# Side-chain swaps in a minibinder against GpW

The target is the GpW protein from Roseibium.

Target sequence: MTVSTMIDIGGELVDLTKPCDMVLALKKQRLLVSLGKSVLIIRLGSEEVTYNRANLAKLDALIAEYQTGCDRASGNIKRGRARSIRWV

Starting binder sequence: NEEEEREERLEEIKQLLQDIFKDEFEDAYERGGPEAGARAFRRFMRELFEQIEEEEDEEAREMVEPVMEIAEEMIEEMEERLR

Here is the predicted structure of the unmutated complex.
Amino acid sequence: MTVSTMIDIGGELVDLTKPCDMVLALKKQRLLVSLGKSVLIIRLGSEEVTYNRANLAKLDALIAEYQTGCDRASGNIKRGRARSIRWV
Amino acid sequence: NEEEEREERLEEIKQLLQDIFKDEFEDAYERGGPEAGARAFRRFMRELFEQIEEEEDEEAREMVEPVMEIAEEMIEEMEERLR
Repeated sequence: MTVSTMIDIGGELVDLTKPCDMVLALKKQRLLVSLGKSVLIIRLGSEEVTYNRANLAKLDALIAEYQTGCDRASGNIKRGRARSIRWV
Repeated sequence: NEEEEREERLEEIKQLLQDIFKDEFEDAYERGGPEAGARAFRRFMRELFEQIEEEEDEEAREMVEPVMEIAEEMIEEMEERLR
């Protein structure tokens, strides 16, 4: 099998079938770009996408897509879902 | 003008950190208590700062101290709420 589900997000390998892991890794890179990282490169196999401060909206949209996937999976994976505010 | 851009960037970063803390780390604090939550969030921040050190951007390195202060304030606030 030559197809992998491991995506390279700025040097961190993440399983793209695990949307909550994807969200955390993408948010970390979003912070790095805001801090001054000039180029974020995301690779899957031979595919490569580049982000920088000029196209952060595209990165934010990608994060939102994986956040939606993470939210759906939360009933099966995350205990104590964040939508349920515990101390407010 | 440079100072205004830095302030805007810091505010953007603060908002992102607050969202990340709320979305990804508050549950760890609730289930594991302040020490477990703080350890997890500090590890996230340490990994972030390690990647900044690999960047050749001096401006990013100048941001580390103020961002660290923001992160520690967030930790202190959560610990006060859980007391």

All structures and effects here come from a prediction model rather than measurement, and real binding may differ.

## Trial 1: I13V

The starting design is the first template, the best design so far against which a swap is judged. Its I13, in helix 1, rests against target S34 and L35. Shortening it to valine is predicted to boost binding.

V13 keeps both partners. Binder R9 loses a hydrogen bond to the backbone of target S34, but binder L16 now reaches target W87 and binder D19 forms a salt bridge with target R86. The smaller side chain may let the helix settle differently. I13V joins the template.

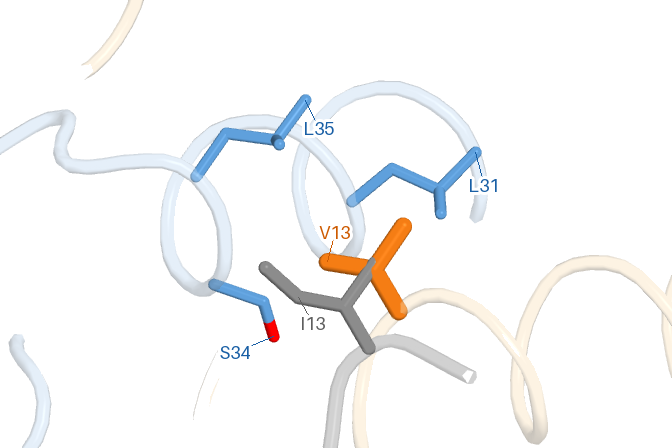
I13V near target L31, S34 and L35, with the old side chain gray, the new one orange and target residues blue. Each close-up shows one of several predicted models, with close polar atoms joined by dashes; only those that persist from model to model count as bonds in the text.

## Trial 2: L16V

Binder L16, one turn along, lies against target R30 and L31 in a helix and R86 and W87 in the C-terminal loop. Valine here is expected to reduce affinity.

V16 touches only R30 and L31, and binder D19 loses its salt bridge to target R86. Valine is probably too short to span both parts of the target.

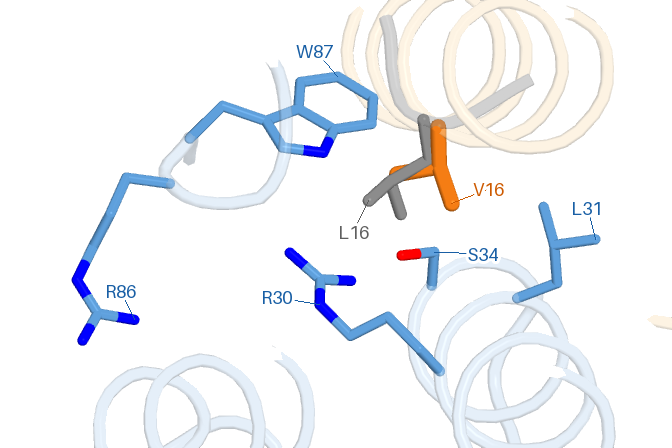
L16V beside target R30, L31, S34, R86 and W87.

## Trial 3: L16S

The same leucine, bridging target helix and loop, becomes serine. The swap is predicted to diminish binding.

S16 only grazes target L31. Binder R9 and V13 pick up contacts, but the hydrogen bond from binder E12 to target S34 and the salt bridge from binder D19 to target R86 disappear. A small polar group likely leaves uncovered the nonpolar surface that leucine buries.

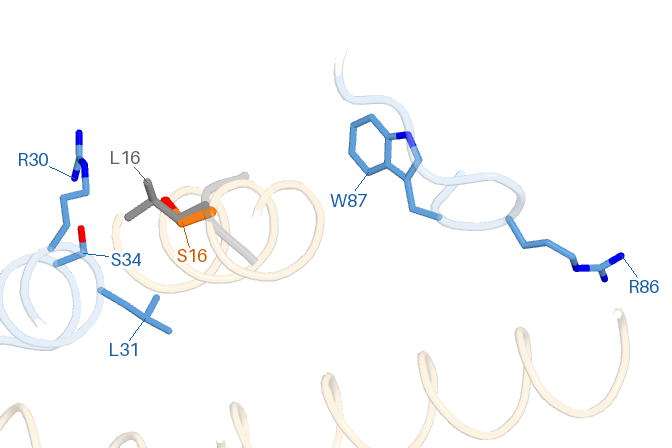
L16S beside target R30, L31, S34, R86 and W87.

## Trial 4: D23Q

Binder D23, in helix 1, forms a salt bridge with target K27 and hydrogen bonds with target S84, including its backbone. With glutamine, affinity is expected to fall.

Q23 manages only a hydrogen bond to K27, and binder D19 parts from target R86. The longer, neutral amide seems unable to hold the target's helix and loop at once.

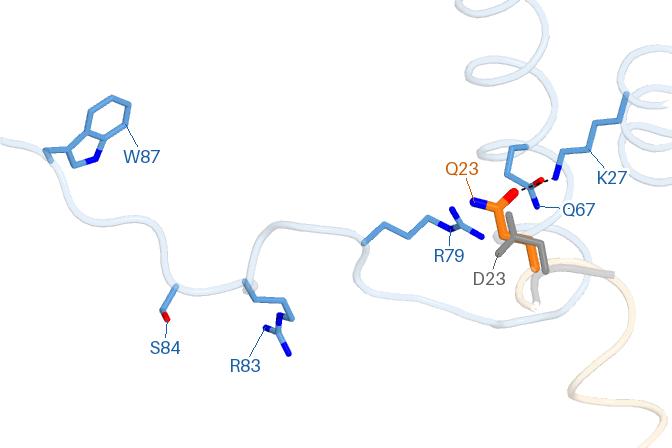
D23Q among target K27, Q67, R79, R83, S84 and W87.

## Trial 5: I20L

Binder I20, in helix 1, nestles against target K27, L31 and W87. Its isomer leucine is predicted to diminish binding.

L20 retains only K27. Since size and hydrophobicity are nearly unchanged, shape is the likely cause: isoleucine branches closer to the backbone, which may suit the space between L31 and W87.

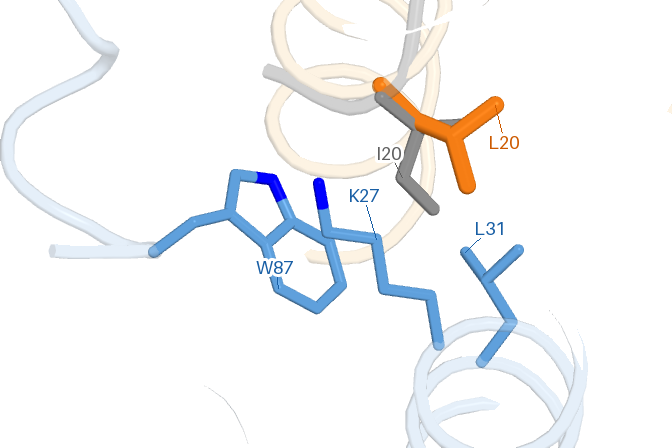
I20L against target K27, L31 and W87.

## Trial 6: E30H

Binder E30, in helix 1, has no lasting contact with the target. Histidine in its place is expected to enhance affinity.

H30 has none either, although binder D19 now packs against target R86 and binder L48 against target K28. The contacts do not explain how the swap acts, so the effect may be indirect. The template now carries I13V+E30H.

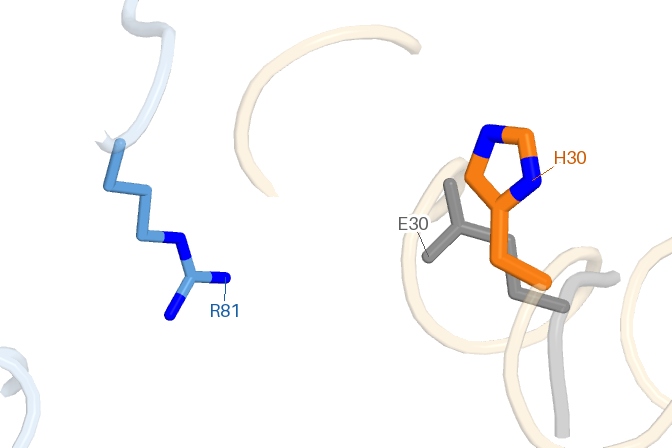
E30H shown with target R81.

## Trial 7: L16V

In the updated template, binder L16 still touches target R30, L31, R86 and W87. Valine is predicted to diminish binding sharply.

V16 again misses R86 and W87, while binder D19 lets go of target S84 and R86. This template has more loop contacts to lose, which may account for the larger effect.

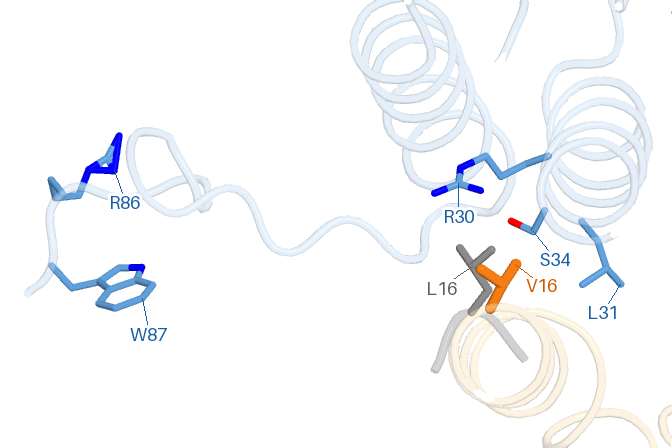
L16V with target R30, L31, S34, R86 and W87.

## Trial 8: D23N

Binder D23 now pairs with target K27, hydrogen bonds to target S84 and uses its own backbone to bond to target R83. A large reduction in affinity is expected with asparagine.

N23 merely brushes target K27 and Q67, and binder L16, D19 and K22 each lose a loop contact. Asparagine is about the size of aspartate, so the missing negative charge probably matters.

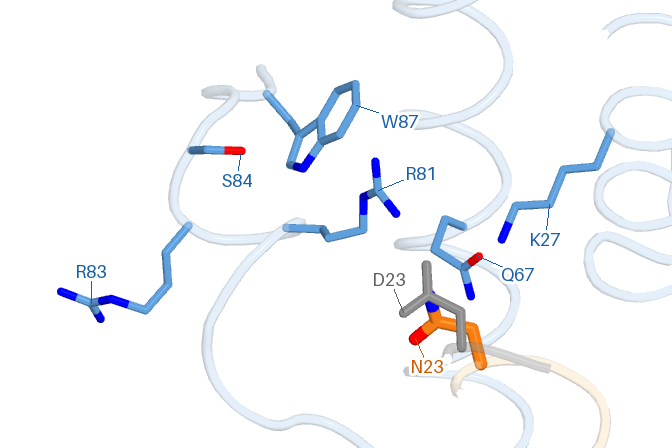
D23N among target K27, Q67, R81, R83, S84 and W87.

## Trial 9: E24F

Binder E24, in helix 1, makes a salt bridge with target K27 and a hydrogen bond with target Q67. Phenylalanine is predicted to diminish binding greatly.

F24 finds nonpolar partners in target C20, V23 and L24, but both polar links are gone, and binder E12 and V13 no longer pack against target S34. The ring's new contacts apparently cannot make up for these losses.

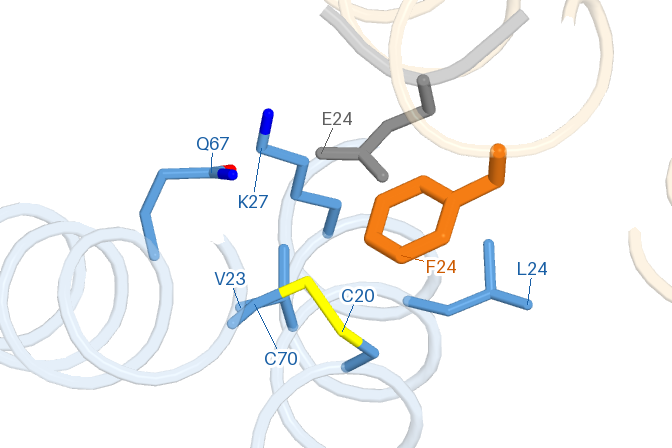
E24F near target C20, V23, L24, K27, Q67 and C70.

## Trial 10: V67M

Binder V67, in helix 3, makes only glancing contact with target L35. Methionine is expected to reduce affinity substantially.

M67 does pack against L35, yet binder K22, D23 and D27 lose links to target A82, S84 and R81, respectively. The extra bulk may shift the binder, trading several loop interactions for a local gain.

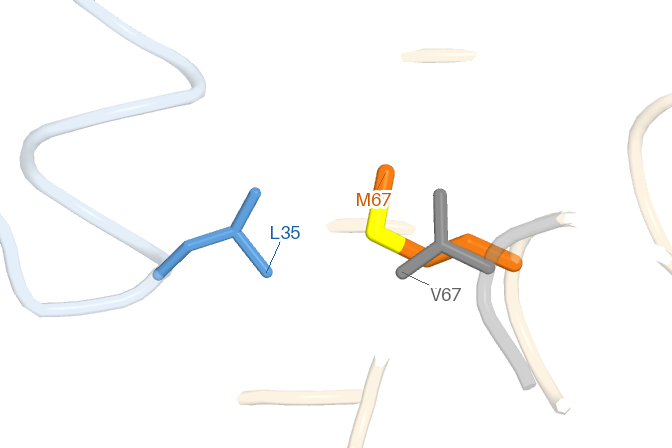
V67M next to target L35.

## Trial 11: K22E

Binder K22, in helix 1, lies along target A82 and R83. Reversing its charge with glutamate brings a steep predicted drop in binding.

E22 forms a salt bridge with target R86 instead, while binder L16 loses R86, D19 loses target S84 and D27 loses target R81. An added acid looks suited to this arginine-rich loop, but may pull it out of its arrangement.

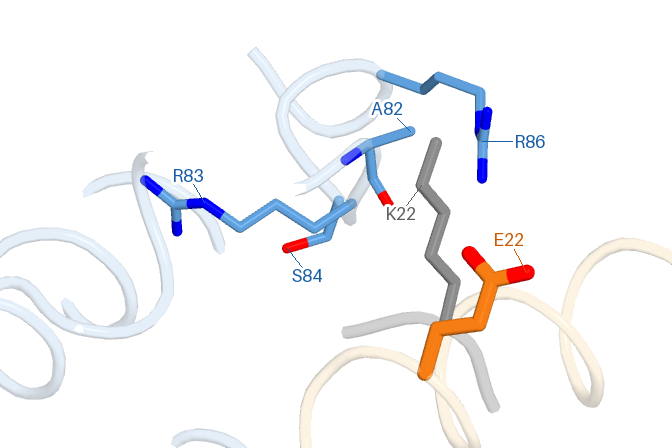
K22E beside target A82, R83, S84 and R86.

## Trial 12: I20G

Binder I20, in contact with target K27, L31 and W87, gives way to glycine. Affinity is expected to be much reduced.

G20 offers just a backbone hydrogen bond to K27. Binder F21 gains contact with target K27 and L31, but binder L16 and D19 lose loop contacts. As with leucine, isoleucine's fit is probably missed, and glycine may also loosen the helix.

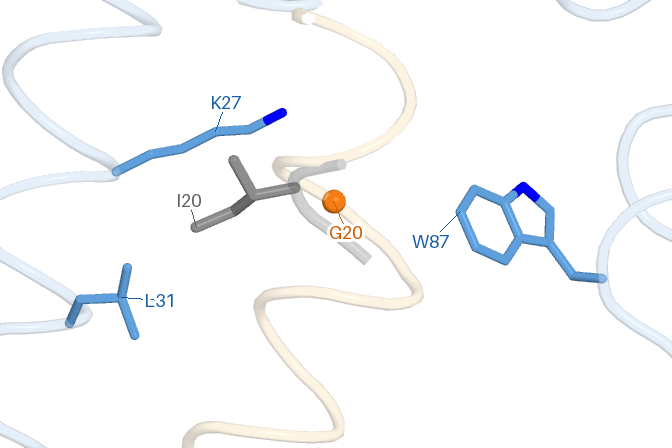
I20G near target K27, L31 and W87.

## Trial 13: D23E

Binder D23, linking target K27 to R83 and S84, is lengthened to glutamate. This is predicted to diminish binding markedly.

E23 preserves the K27 salt bridge but none of the loop bonds, and binder L16 separates from target R86 and W87. Charge alone seems insufficient: the position appears to need aspartate's short reach too.

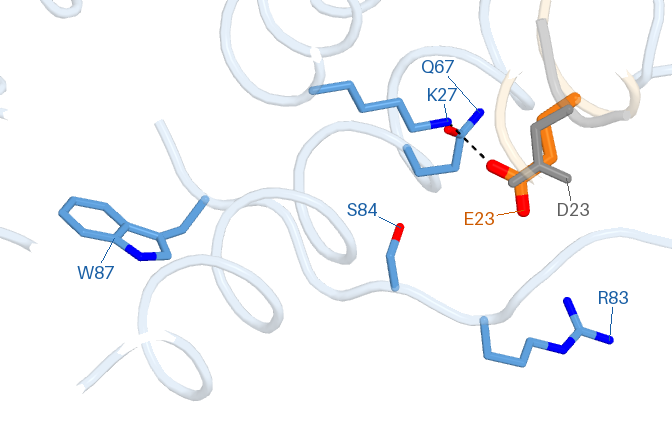
D23E among target K27, Q67, R83, S84 and W87.

## Trial 14: E12D

Binder E12, in helix 1, forms a salt bridge with target R30 and both hydrogen bonds to and packs against target S34. The shorter aspartate is expected to reduce affinity.

D12 keeps both polar bonds but not the packing, and binder K22 loses target A82. Glutamate's extra methylene may provide a closer fit.

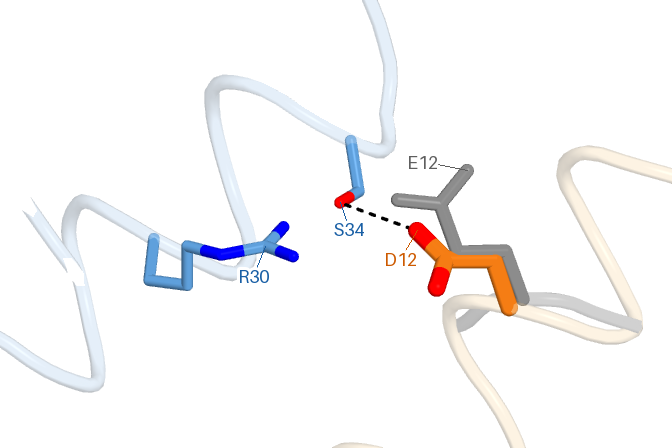
E12D facing target R30 and S34.

## Trial 15: D27P

Binder D27, in helix 1, holds a salt bridge with target R81. With proline, predicted binding falls sharply.

P27 has no stable partner, binder D19 releases target R86, and binder K22 releases target A82. Proline removes the charge and can distort a helix, and either could contribute.

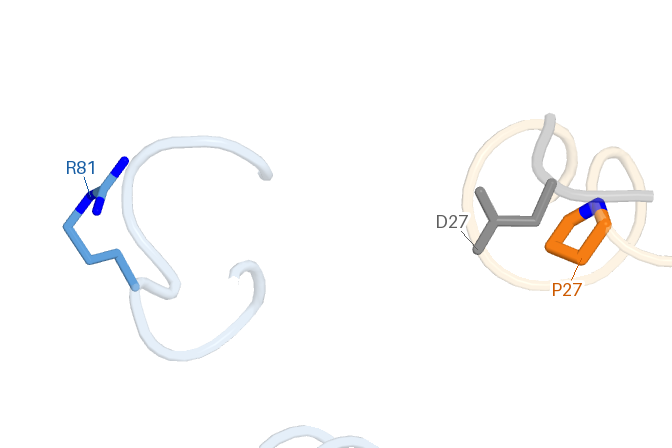
D27P near target R81.

## Trial 16: D23Q

Binder D23, bonded to target K27, R83 and S84, becomes glutamine, this time alongside H30. The swap is expected to reduce affinity considerably.

Q23 again makes only a hydrogen bond to K27. Binder L16 loses target R86 and W87, and binder D19 loses target S84. Glutamine changes both charge and length, each of which the asparagine and glutamate swaps suggest is important.

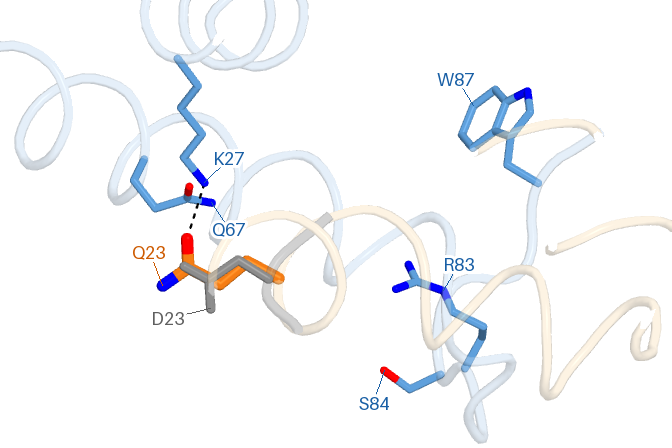
D23Q with target K27, Q67, R83, S84 and W87.

## The best design and what GpW wants

The best design carries I13V+E30H. It has a confidently modelled interface and is predicted to bind far more strongly than the start.

Final binder sequence: NEEEEREERLEEVKQLLQDIFKDEFEDAYHRGGPEAGARAFRRFMRELFEQIEEEEDEEAREMVEPVMEIAEEMIEEMEERLR

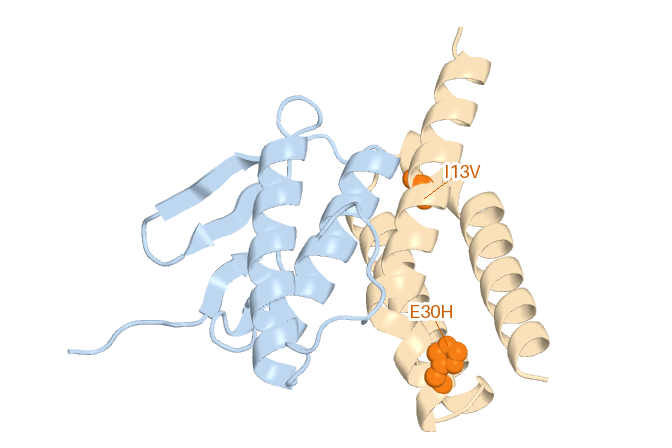
The final complex, with the target pale blue, the binder pale orange and the changed side chains as orange spheres.

The predictions favor a binder whose first helix engages both the target helix around K27 to L35 and the loop from R81 to W87. Leucine at binder position 16 and isoleucine at 20 span the two, while valine is preferred to isoleucine at 13. Histidine is favored over glutamate at 30, for unclear reasons. Binder F44, L48, I52 and M63, none of them varied, cover the target's leucines at 24, 31, 32 and 35.

Around this nonpolar patch, the models favor precisely placed acids: binder E12 for target R30, D19 for R86, D23 for K27 and S84, E24 for K27 and Q67, and D27 for R81. They disfavor shrinking binder 16 or 20, reshaping 20, altering the length or charge of 23, shortening 12, and placing glutamate at 22, phenylalanine at 24, proline at 27 or methionine at 67. Above all, they argue against gaining a local contact at the cost of the hold on the target's loop.